# Minibinder mutations at the FosB interface

The target is the bacterial metallothiol transferase FosB.

Target sequence: MTIELDHTIVPSRSQVKSAKLLAELLGVSWAEKSVGPFSPVYINSGLTLDFQETDEEFPIYHVCFRVTEDEFDTILDRIKAAGIKYRSTLRGRMDMQINTAFGGRMIYWNEPDGHQWEMLTVSYARQES

Starting binder: QTAKEAFKELVEEIKGASIEEKADKFLEFIKRYIPIKEGVDEEDLKEMLRRFARANKDVTDYEKLANPFIGALYVLEERGFVPLSDELIDELQ

All structures and binding effects here are computed and, however plausible, have not been measured.

## 1. G71->Q

G71->Q, in binder helix 4, is predicted to strengthen binding greatly. Glycine offers only a backbone hydrogen bond to target N99. Glutamine packs against target S88 and N99 and hydrogen-bonds to the backbone of I98 and T100, so its amide probably anchors the helix to this loop. The mutant becomes the parent.

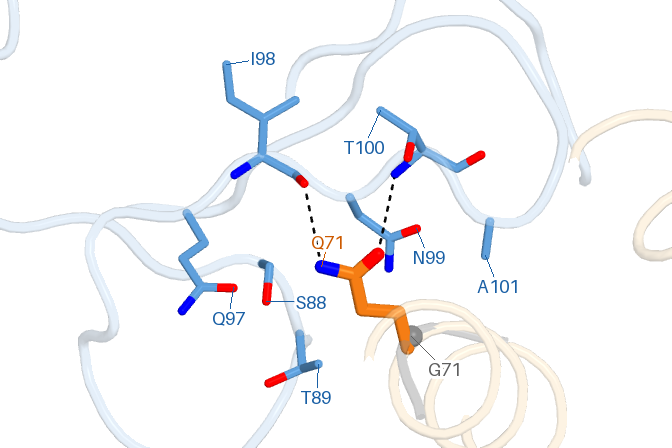
G71->Q beside target S88 and I98 to T100, with the old side chain gray, the new one orange and target residues blue. In every panel, a dashed line is a polar contact in that particular model; some don't hold up in repeat predictions, and the text doesn't count them.

## 2. A55->L

A55->L, in helix 3, is predicted to be tolerated, with no real gain. Leucine keeps alanine's contact with target F102 and reaches G103. However, binder F52 loses its packing on F102 and binder N56 its hydrogen bond to target A101, so gains and losses may cancel. The parent stays.

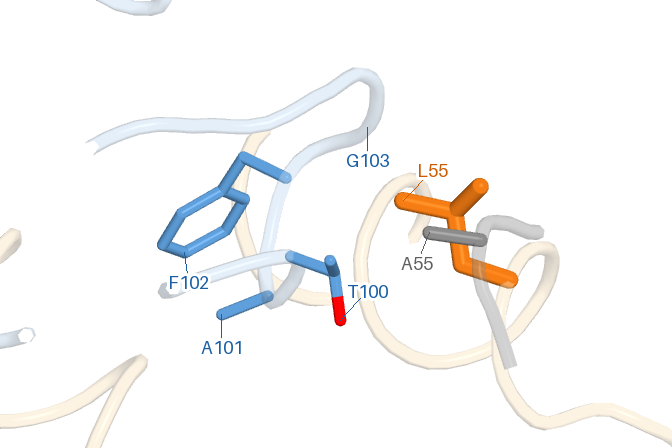
A55->L beside target F102 and G103.

## 3. E77->T

E77->T, in helix 4, is expected to hurt badly. Glutamate packs against target R91 and forms a salt bridge with it, whereas the short, neutral threonine hardly reaches it. Binder Y74, L84 and D86 also lose contact with R91, suggesting that the glutamate helps hold the arginine in place. E77 is retained.

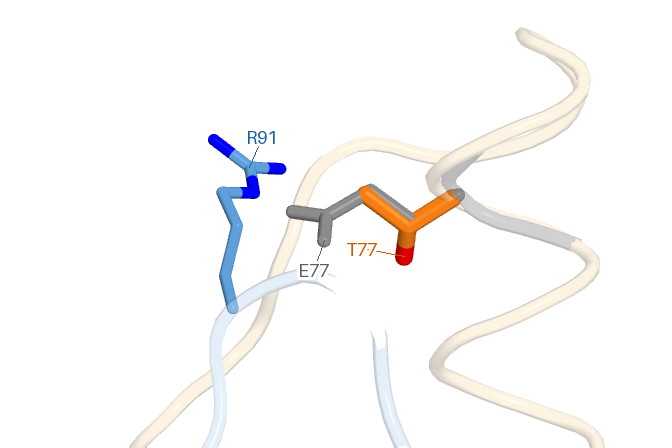
E77->T beside target R91.

## 4. N56->R + L84->F

With N56->R in helix 3 and L84->F in a loop, the mutant is far less likely to bind, by the model. Arginine keeps the hydrogen bond to the target A101 backbone and adds one to T100, but binder A55 loses target F102. Position 84 trades a backbone hydrogen bond to target R91 for packing, and binder D86 loses its salt bridge there. Either larger residue might unsettle its neighbours, and neither is kept.

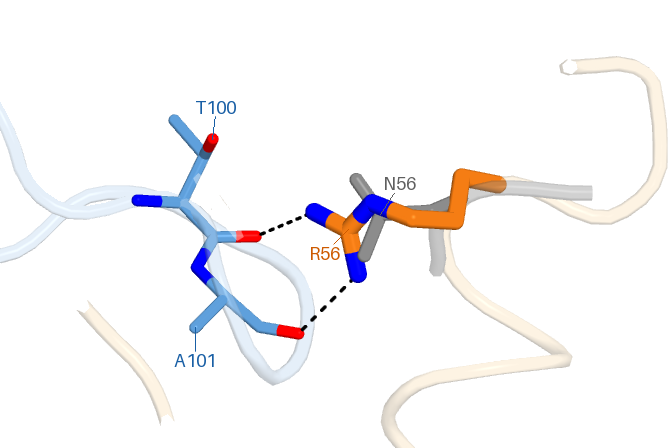
N56->R beside target T100 and A101.

## 5. F52->V + A55->G

F52->V + A55->G, both in helix 3, is predicted to be very damaging. Valine still meets target F102 but gives up phenylalanine's contact with A101, while glycine loses alanine's packing on F102. Shrinking both residues probably leaves this target loop poorly covered, and glycine may also loosen the helix. The parent is unchanged.

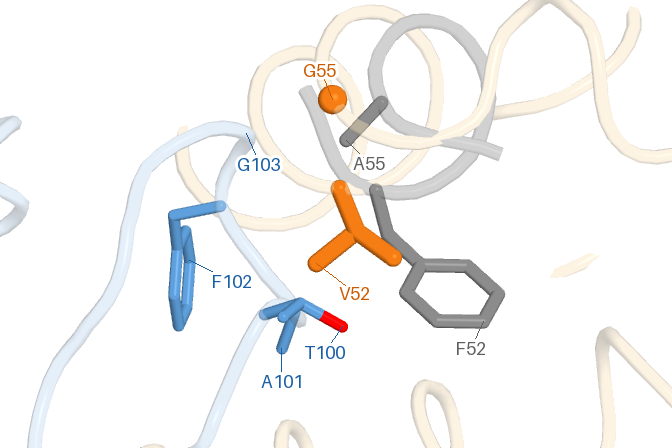
F52->V + A55->G beside target A101 and F102.

## 6. Q71->A

Q71->A is predicted to weaken binding sharply. Alanine only grazes the target, losing the packing on S88 and N99 and the hydrogen bonds to I98 and T100. Since alanine favors helices, glutamine's advantage over glycine probably comes from its reach and amide rather than from helix stability alone. Q71 stays.

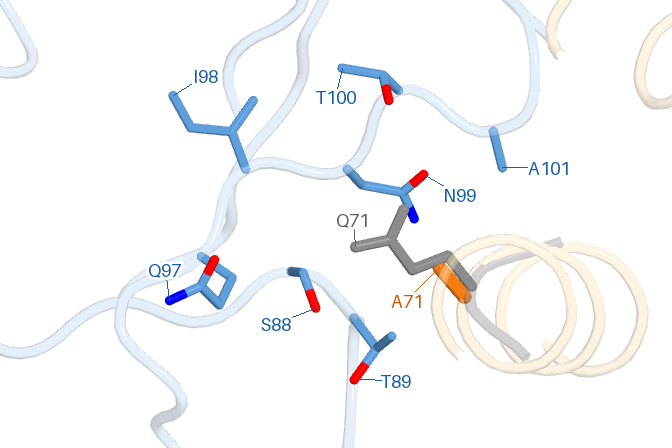
Q71->A beside target S88 and I98 to T100.

## 7. P68->L + D86->Q

P68->L + D86->Q, in helices 4 and 5 respectively, is expected to help. Leucine, like proline, only brushes the target near A101, and glutamine gives up aspartate's salt bridge to target R91. The backbone of binder Q71 gains a hydrogen bond to target N99, but the contacts do not clearly explain the result. Replacing proline may relax helix 4, although neither mutation is tested alone. Both enter the parent.

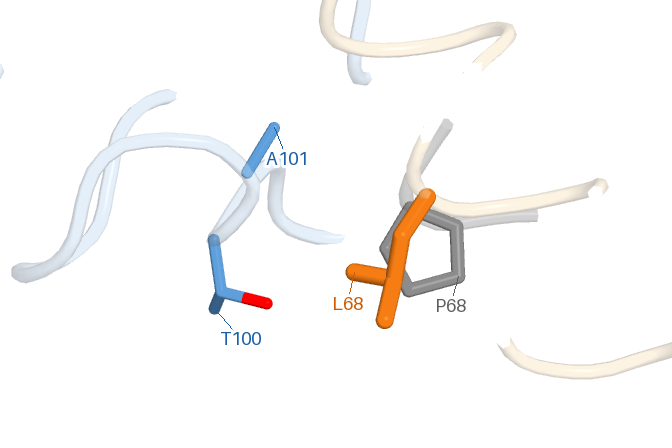
P68->L near target T100 and A101.

## 8. E78->D + R79->K

By the model, E78->D + R79->K in helix 4 makes binding much less likely. Binder E78 hydrogen-bonds to target H62, Y108 and Y124, whereas aspartate, apparently too short to reach them, only packs against L90. Lysine keeps arginine's contact with target Y124 but loses A125. The missing hydrogen bonds are a plausible cause, though both mutations may contribute. Neither is carried forward.

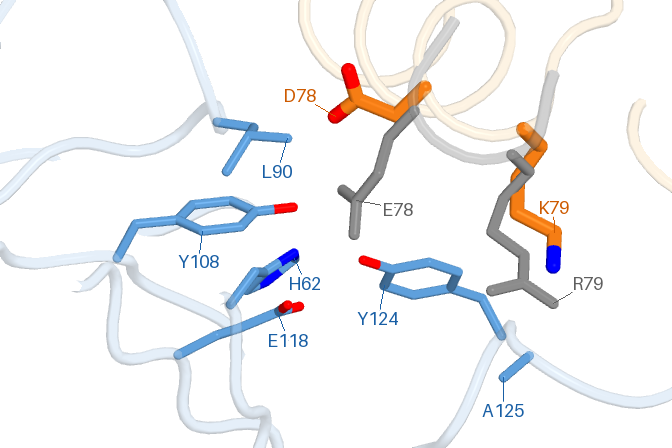
E78->D + R79->K among target H62, L90, Y108, Y124 and A125.

## 9. E77->L + E78->M

E77->L + E78->M is expected to hurt severely. Leucine still lies against target R91, and methionine against target H62, L90, Y108 and Y124, but the glutamates' salt bridge and hydrogen bonds are gone. Hydrophobic contact seems a poor substitute among these polar groups. The parent keeps both glutamates.

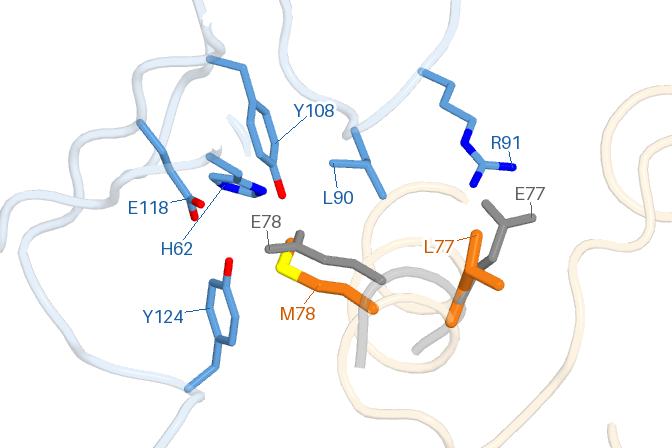
E77->L + E78->M among target H62, R91, Y108 and Y124.

## 10. K37->R

Predicted binding is essentially unchanged by K37->R. This binder loop position has no lasting target contact with either residue, and the positive charge is conserved. The mutation is not adopted.

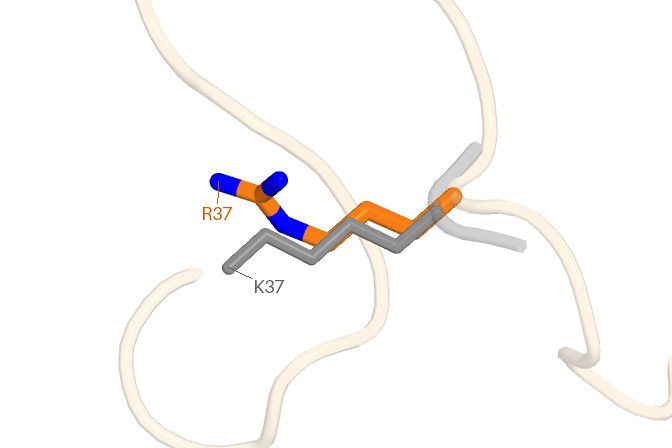
K37->R, with no target residue close enough to be drawn.

## 11. Y74->S

Y74->S, in helix 4, is predicted to be advantageous. Tyrosine rests against target T89 and R91. Serine keeps the T89 contact and hydrogen-bonds to the backbone of target L90, while binder E77 takes over from E78 in packing against L90. A small hydroxyl-bearing side chain may fit this loop more closely than a large ring. This mutant becomes the parent.

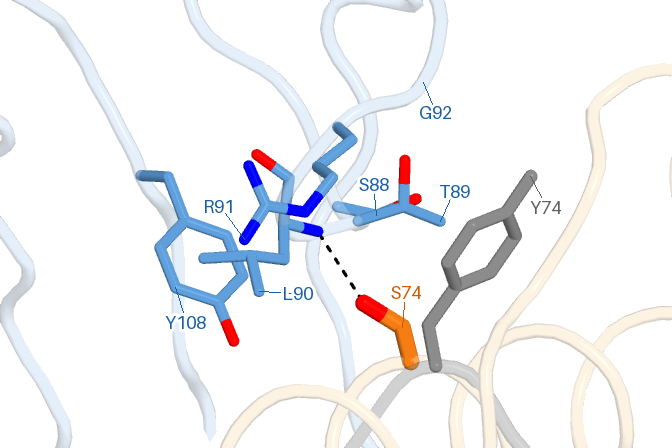
Y74->S beside target T89, L90 and R91.

## 12. Q71->A + S74->Y

Q71->A + S74->Y is predicted to weaken binding greatly. Alanine retains only the backbone hydrogen bond to target N99. Tyrosine regains target R91 but loses serine's bond to the L90 backbone. Each residue was the poorer option in an earlier single-position comparison, so both probably contribute. The parent stands.

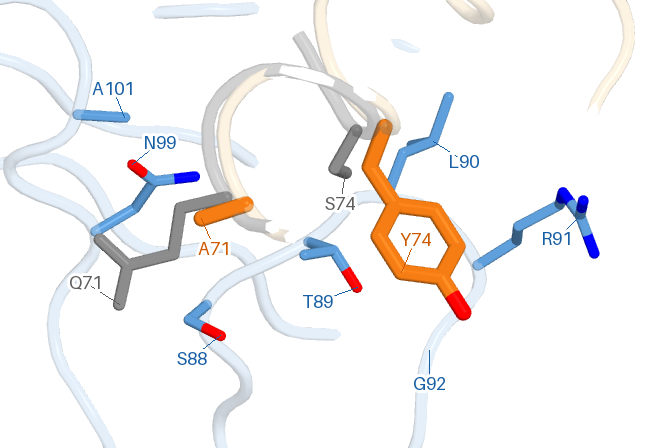
Q71->A + S74->Y beside target T89, L90, R91 and N99.

## 13. Q71->G + E78->K

The Q71->G + E78->K mutant is far less likely to bind, by the model. Lysine turns a like-charge approach to target E118 into a salt bridge and hydrogen-bonds to H62 and Y124, but loses the bond to Y108. Glycine forfeits the hydrogen bonds to target I98 and T100. Losing Q71 could account for the result, leaving lysine's own effect unclear. Both mutations are dropped.

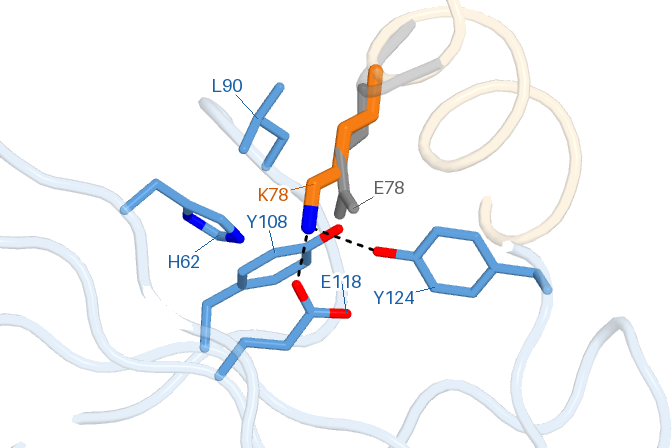
E78->K among target H62, Y108, E118 and Y124.

## 14. E78->L + Q86->D

E78->L + Q86->D is expected to hurt. Leucine packs against target H62, L90 and Y124 but cannot make glutamate's hydrogen bonds to Y108 and Y124. Binder position 86 goes from grazing target G92 and R93 to no stable contact. The lost hydrogen bonds seem the likelier cause, and the parent is kept.

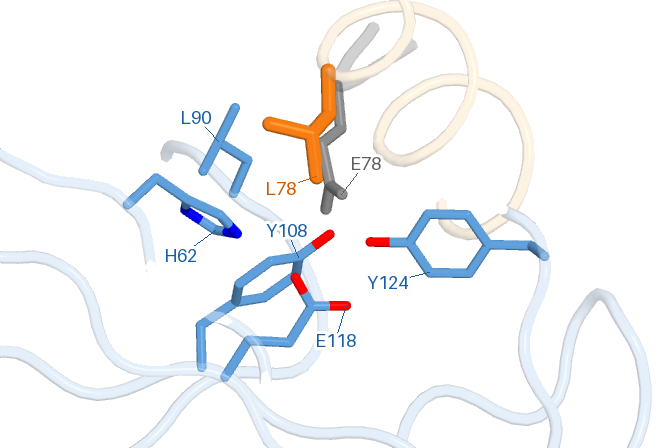
E78->L among target H62, L90, Y108 and Y124.

## 15. R54->K

R54->K, in helix 3, is predicted to be about neutral. Arginine forms a salt bridge with target E128, while lysine has no persistent target partner. That bridge therefore seems to add little, perhaps because binder R51 also pairs with E128. R54 remains.

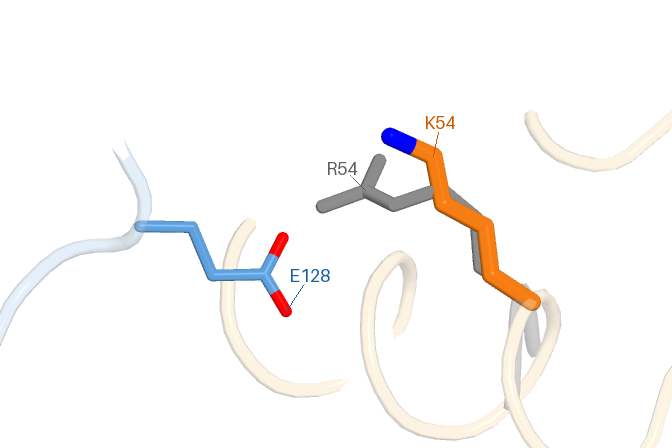
R54->K near target E128.

## 16. M48->F + E78->N

M48->F + E78->N is predicted to be damaging. In helix 3, phenylalanine packs against target F102 as methionine does. Asparagine keeps the hydrogen bonds to target Y108 and Y124 but loses the packing on H62. Glutamate's length or charge may matter beyond those bonds, or the ring at binder position 48 may fit less well. Neither mutation is kept.

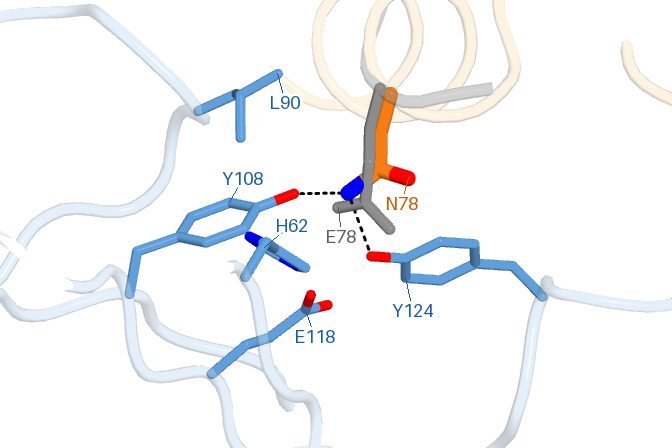
E78->N among target H62, Y108 and Y124.

## Final design

The best design is mutant 11, which carries P68->L + G71->Q + Y74->S + D86->Q. It is predicted to bind far better than the starting binder, and its interface is modelled with confidence.

Final sequence: QTAKEAFKELVEEIKGASIEEKADKFLEFIKRYIPIKEGVDEEDLKEMLRRFARANKDVTDYEKLANLFIQALSVLEERGFVPLSQELIDELQ

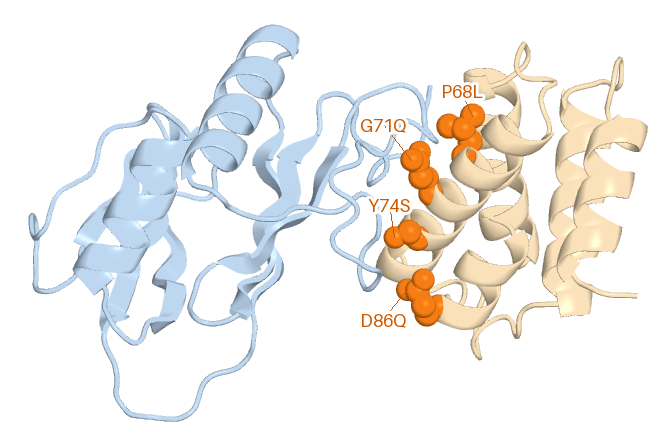
The final complex, with the target pale blue, the binder pale orange and the side chains that differ from the start as orange spheres.

## What FosB wants from a binder

The predictions favor polar side chains on helix 4 that reach the backbone of the target's loops: a long glutamine at 71 for target I98 and T100, and a small serine at 74 for target L90. They also favor glutamate at 77, paired with target R91. Glutamate at 78, against target H62, Y108 and Y124, appears preferred despite the nearby negative charge of E118, although every replacement comes with a second mutation.

In the favored design, binder M48, F52, A55, A72 and V75 form a hydrophobic surface around target F102, while binder R51 and N56 hydrogen-bond to the target backbone. Binder L68 and Q86 are favored as a pair, for uncertain reasons, and conservative swaps at 37 and 54 matter little.

The predictions argue against shortening binder Q71, restoring tyrosine at 74, shrinking 52 and 55 together, or exchanging the glutamates at 77 and 78 for shorter or hydrophobic residues. Extra bulk brings no predicted gain at 55 and is expected to hurt at 56 and 84 together.